The target is a carboxypeptidase regulatory-like domain-containing protein from Gammaproteobacteria. Its binding site is made mostly of beta strands and their adjoining loops, offering exposed backbone alongside aromatic, aliphatic and polar side chains.

Target sequence: MMKLSIRTSLLLCALLYPISSVYSLQTAPSTFIQGHLCSQAQNGLPAPGLLISLVHPELGRSAPVFTDRHGNFTMANIPIMENPYYIEIYWGQRLIYRNSVYIPGPVQLPDLCL

Starting design, a 91-residue minibinder: SGNVVFLSHKEAAETVIKRAKRAVEAFREALREGAGTLRELFEMAYFLLETLHTFMKTLYEEAPEEVAEHLKELERIMKEFKEEYERLKAQ

The binder's N-terminal loop runs along target R61, A63, T74 and A76, while its second helix lies across target L51, F66 and the stretch from Y90 to R94. All structures and outcomes here come from computation, not experiment. Each variant is built on, and compared with, the best design so far, called the template. Substitutions always refer to the binder.

## Positions 6, 7 and 47

F6->Y + L7->K + F47->P is predicted to strongly disfavor binding. In the binder's loop, Y6 misses target L54 and Y85, which F6 touched, and K7 loses the backbone hydrogen bond to target R61. P47 keeps target W91 but not G92, and proline may also strain helix 2. Any of these could contribute.

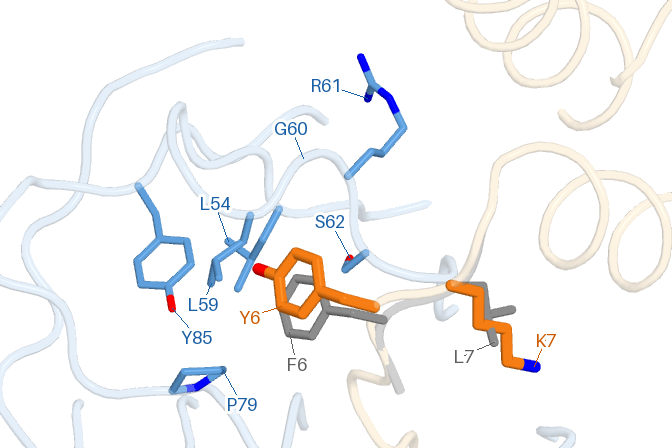
F6->Y and L7->K near target L54, R61 and Y85, with the old binder overlaid on the new pose: old side chains gray, new ones orange, target residues blue. Only one of the repeated predictions is pictured each time, with dashes for its possible hydrogen bonds; some don't hold up in repeat predictions, and the text doesn't count them.

## Positions 26, 30 and 48

The A26->R + A30->L + L48->H variant is predicted to bind more tightly and becomes the template. H48 in helix 2 rests against target F66, as leucine did, while helix 1 positions 26 and 30 have no stable target contact before or after. The contacts don't explain the gain.

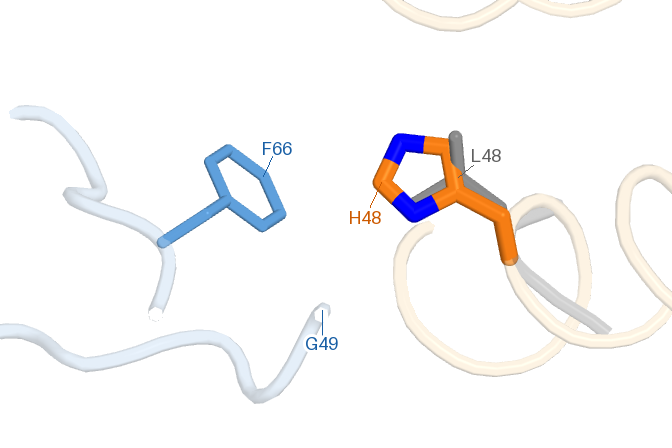
L48->H beside target G49 and F66.

## Position 54

T54->W versus the template: much weaker predicted binding. Tryptophan keeps this helix 2 position's contacts with target Y90, Q93 and R94 and adds L95, but loses the hydrogen bond to target G92's backbone. A small hydroxyl-bearing side chain seems to suit this spot better than a bulky ring.

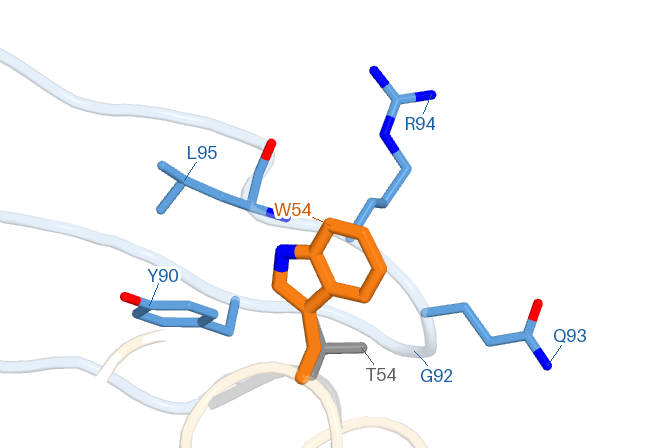
T54->W among target Y90, G92, Q93, R94 and L95.

## Positions 7, 19 and 52

L7->E + R19->K + L52->A is expected to strongly disfavor binding. E7 loses the backbone hydrogen bond to target R61 and its packing against A63. K19 still reaches target F66, but the short A52 only grazes it. Looser contact in both the loop and helix 2 is a plausible cause.

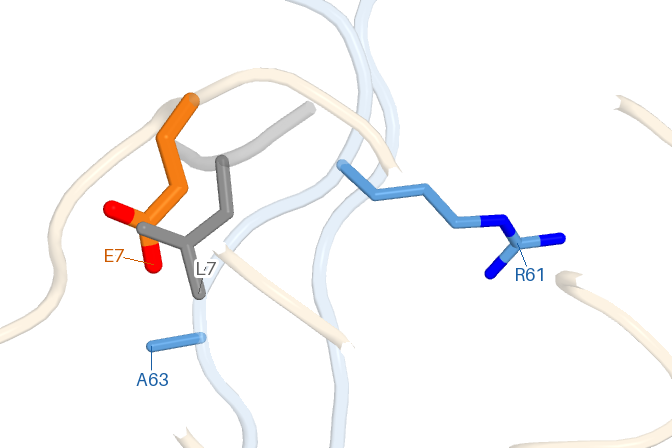
L7->E near target R61 and A63.

## Position 19

The R19->L variant is predicted to bind about as tightly as the template. Both side chains reach from helix 1 to target F66, so arginine's charge appears unnecessary here.

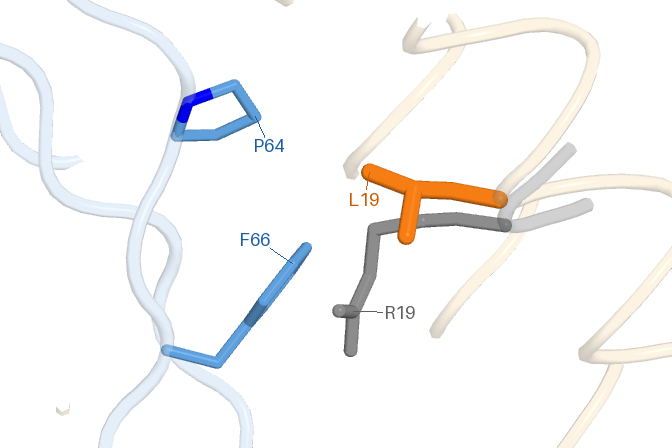
R19->L beside target P64 and F66.

## Position 1

S1->N versus the template: equivalent predicted binding. The binder's first residue keeps its hydrogen bond to target T74's backbone, loses a backbone bond to F66, and packs against F73 instead of T74. The chain's tip seems adaptable.

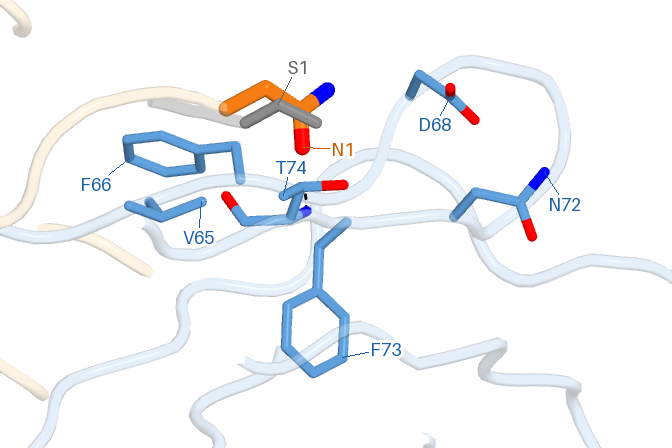
S1->N near target F66, F73 and T74.

## Position 12

A12->L is predicted to favor binding and joins the template. Alanine in helix 1 made no lasting target contact, whereas leucine reaches target R61 and A63, and binder L7 gives up its own contact with A63. The longer nonpolar side chain probably fills spare room at the interface.

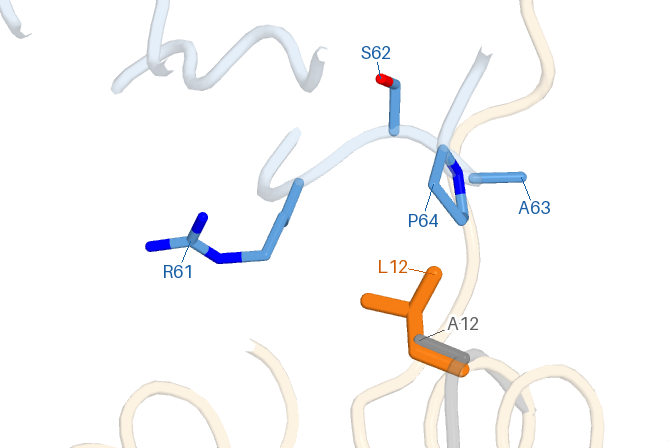
A12->L beside target R61, S62, A63 and P64.

## Positions 19, 47 and 51

The R19->V + F47->T + T51->Y variant is predicted to bind far less tightly. V19 only brushes target F66, and T47 loses phenylalanine's contacts with target W91 and G92. Y51 gains a hydrogen bond to target W91 but gives up threonine's bonds to G92 and its packing against Y90. The helix 2 changes are the likelier culprits, though neither is isolated.

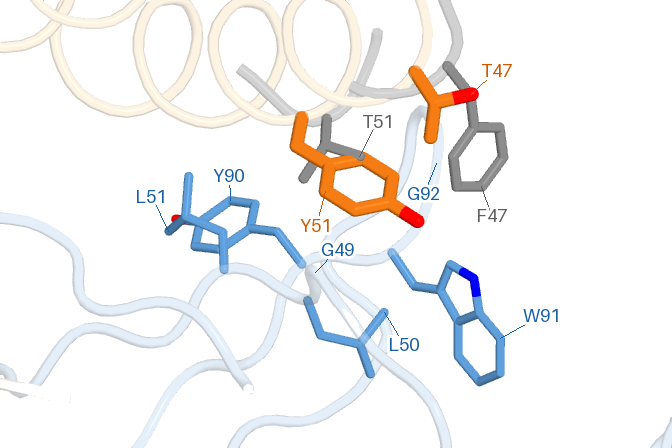
T51->Y and F47->T near target L51, Y90, W91 and G92.

## Positions 6, 19 and 58

F6->D + R19->L + T58->G versus the template: much weaker predicted binding. The charged D6 all but leaves the largely nonpolar patch around target L54, L59 and Y85, and G58 loses contact with target Y90. The binder shifts, L19 slips off target F66, and binder G2 loses its backbone bonds. R19->L was neutral earlier, which points toward the other two substitutions.

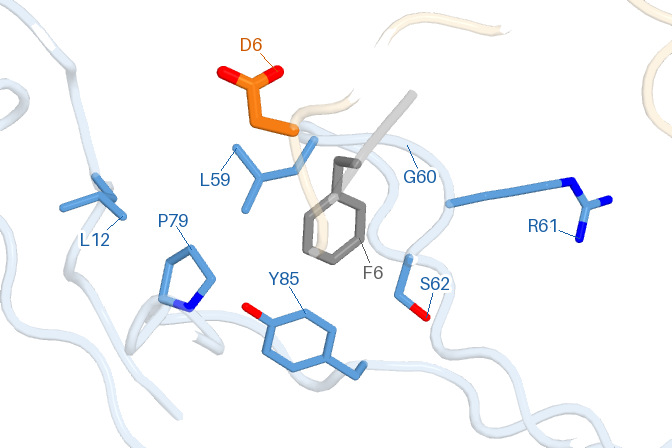
F6->D near target L59, R61 and Y85.

## Position 3

N3->V is predicted to have a neutral influence on binding. Valine still packs against target N77 but cannot form asparagine's hydrogen bond to it, which appears dispensable.

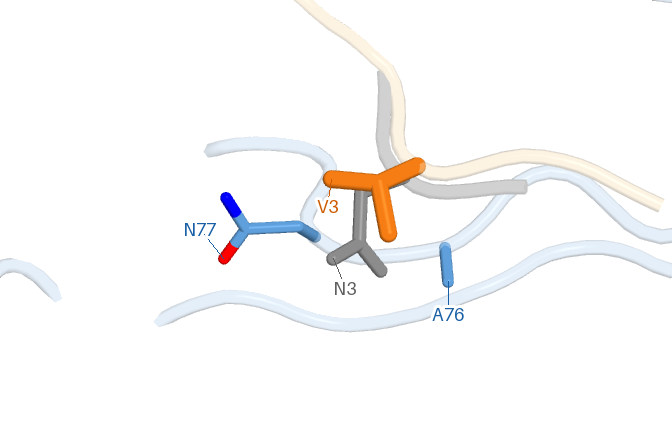
N3->V beside target A76 and N77.

## Positions 3, 52 and 55

The N3->D + L52->F + F55->L variant is predicted to bind less tightly. D3 loses the hydrogen bond to target N77, and F52 adds target L51 to its F66 contact. L55 keeps target L51 and Y90 but falls short of S53, R61 and P64. Losing the broad ring at binder position 55 may be the main cost.

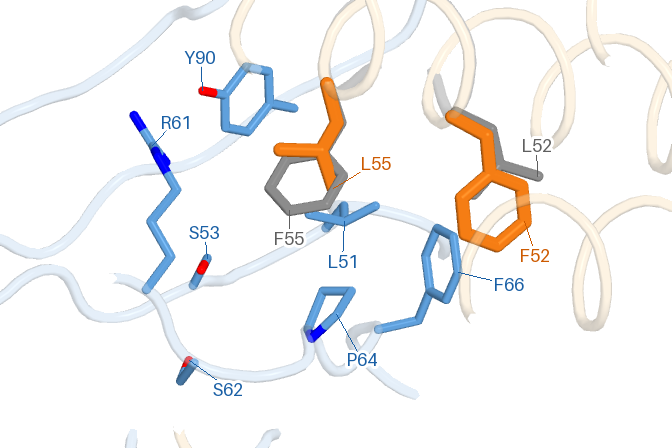
F55->L and L52->F among target L51, S53, R61, P64, F66 and Y90.

## Positions 6, 19 and 47

F6->L + R19->M + F47->L versus the template: equivalent predicted binding. L6 loses target L54, G60 and Y85, L47 keeps only target W91, and M19 touches target P64 as well as F66. The pose shifts, breaking binder G2's backbone bonds but bringing binder V5, L7 and T51 into new contacts that may compensate.

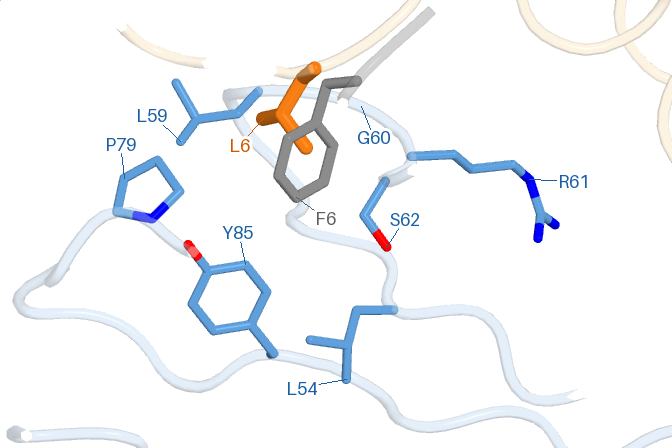
F6->L near target L54, L59, R61 and Y85.

## Position 6

F6->M is predicted to disfavor binding. Methionine retains target L59, R61 and S62 but misses L54, G60 and Y85. Leucine's similar losses were tolerated alongside other substitutions and a shifted pose, so the ring's wider coverage seems valuable without being essential in every setting.

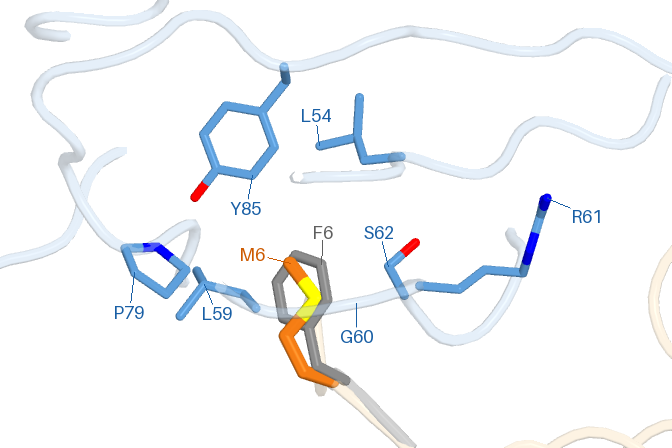
F6->M near target L54, L59, G60 and Y85.

## Position 19

The R19->A variant is predicted to bind about as tightly as the template. Alanine drops this position's contact with target F66 altogether, suggesting that it contributes little.

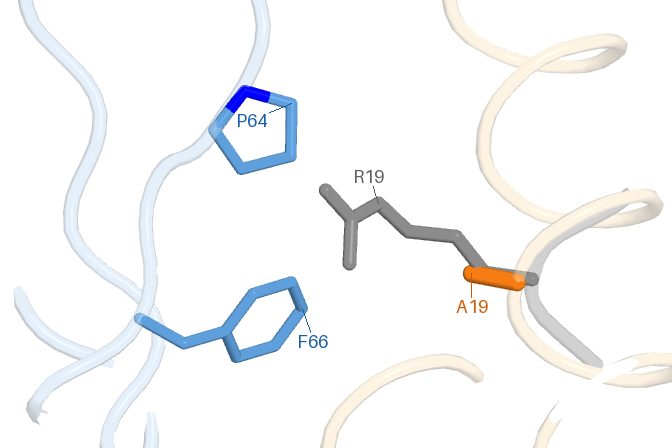
R19->A near target P64 and F66.

## Positions 5, 19 and 60

V5->T + R19->A + Y60->R versus the template: equivalent predicted binding. T5 preserves the hydrogen bond to target A63, which uses only backbone atoms. A19 again lets go of target F66, and position 60 in helix 2 has no regular target contact with either side chain.

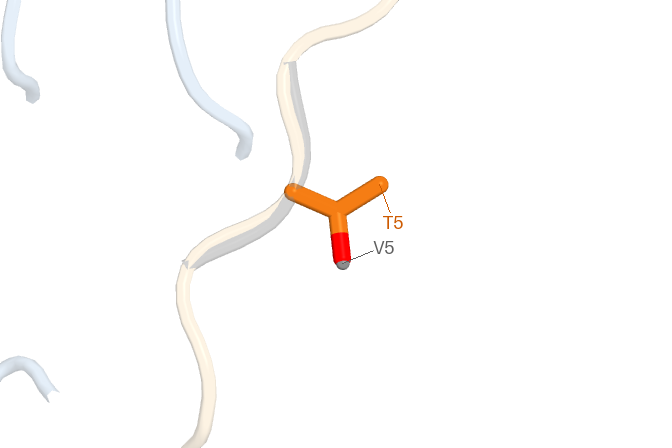
V5->T, with no target residue close enough to be drawn.

## Position 2

G2->V is expected to leave binding about the same. Valine keeps the backbone bonds to target T74 and A76 and adds contact with V65. Binder S1 loses its bond to target T74 and binder F55 its contact with target R61, perhaps offsetting that addition.

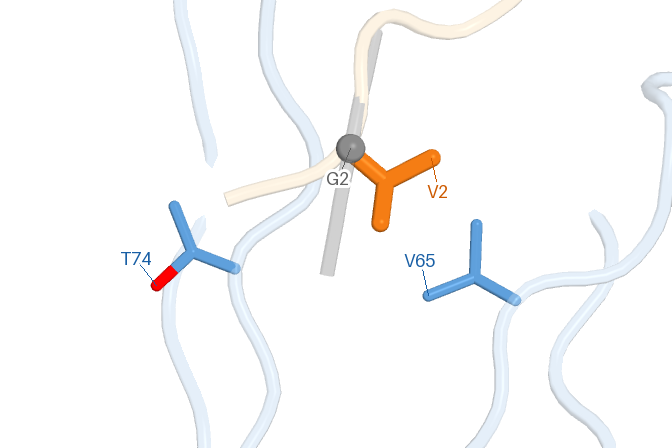
G2->V beside target V65 and T74.

## Positions 6, 47 and 52

The F6->L + F47->I + L52->Y variant is predicted to bind far less tightly. This time L6 makes no sustained target contact. I47 keeps target W91 but not G92, Y52 touches target L51 as well as F66, and binder G2 loses its bond to target A76. Since L6 was tolerated before, the combination probably matters.

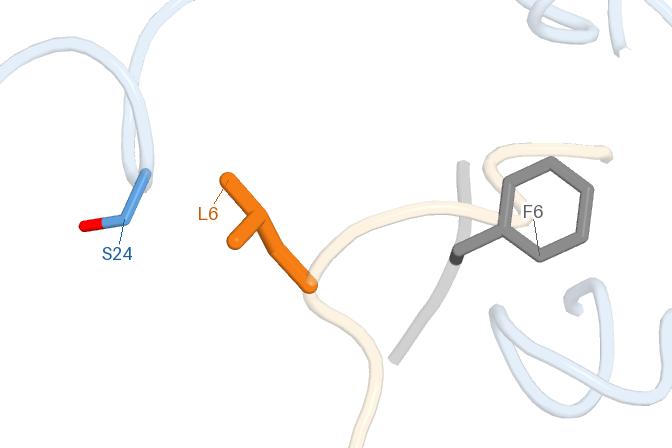
F6->L near target S24, with the old binder overlaid on the new pose.

## Position 58

T58->V versus the template: equivalent predicted binding. Valine has nearly threonine's shape and still packs against target Y90 from helix 2, so the lost hydrogen bond to that tyrosine seems to matter little.

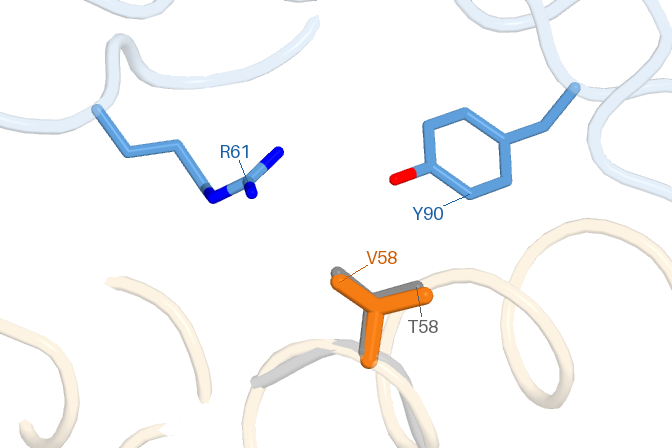
T58->V beside target R61 and Y90.

## Positions 4, 47 and 50

V4->W + F47->W + E50->N is predicted to disfavor binding. W4 touches target N77 but abandons valine's packing against M75 and I78 and its backbone bond to A76, perhaps because it is too large. W47 preserves the contacts with target W91 and G92, while N50 loses the hydrogen bond to target Q93. Their separate effects are unresolved.

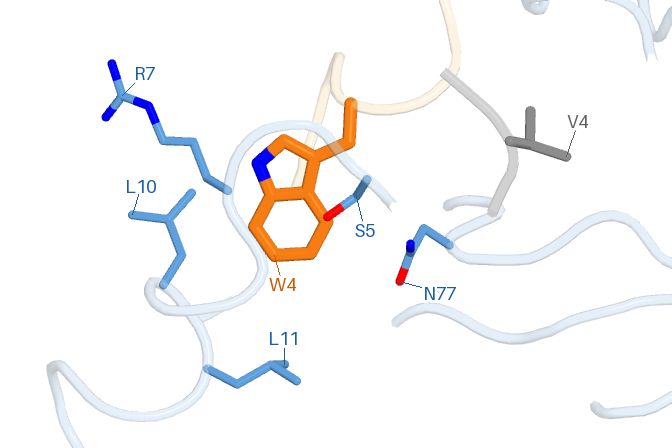
V4->W near target R7, L10, L11 and N77, with the old binder overlaid on the new pose.

## What the target wants

The best design carries A12->L + A26->R + A30->L + L48->H and is predicted to bind far better than the starting design.

Final sequence: SGNVVFLSHKELAETVIKRAKRAVERFRELLREGAGTLRELFEMAYFHLETLHTFMKTLYEEAPEEVAEHLKELERIMKEFKEEYERLKAQ

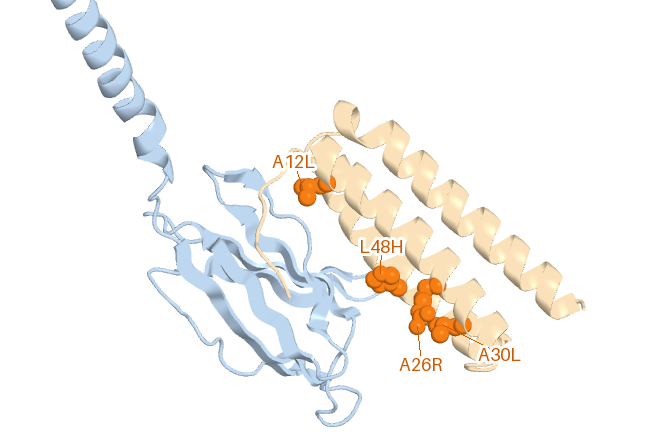
The final complex, with the target pale blue, the binder pale orange and side chains that differ from the start as orange spheres.

The predictions favor a binder loop that pairs with the target's backbone at R61, A63, T74 and A76. Phenylalanine at binder position 6 covers the patch around target L54, L59 and Y85, and leucine at 12 reaches target R61 and A63.

On helix 2, they favor a small hydrogen-bonding threonine at 54, facing target G92. Evidence from combined substitutions also supports threonine at 51, phenylalanine at 55, compact nonpolar packing at 52 and a sizeable nonpolar side chain at 47 against target W91. H48 belongs to a favorable set, but its own contribution is unknown.

Binder positions 1, 2, 3, 5 and 19 tolerate the conservative or small replacements found in the neutral variants, and 58 accepts valine. The predictions argue against tryptophan at 54 and methionine at 6. Less certainly, they also discourage charge at 6 or 7, proline at 47, glycine at 58 and bulky rings at 4 or 51.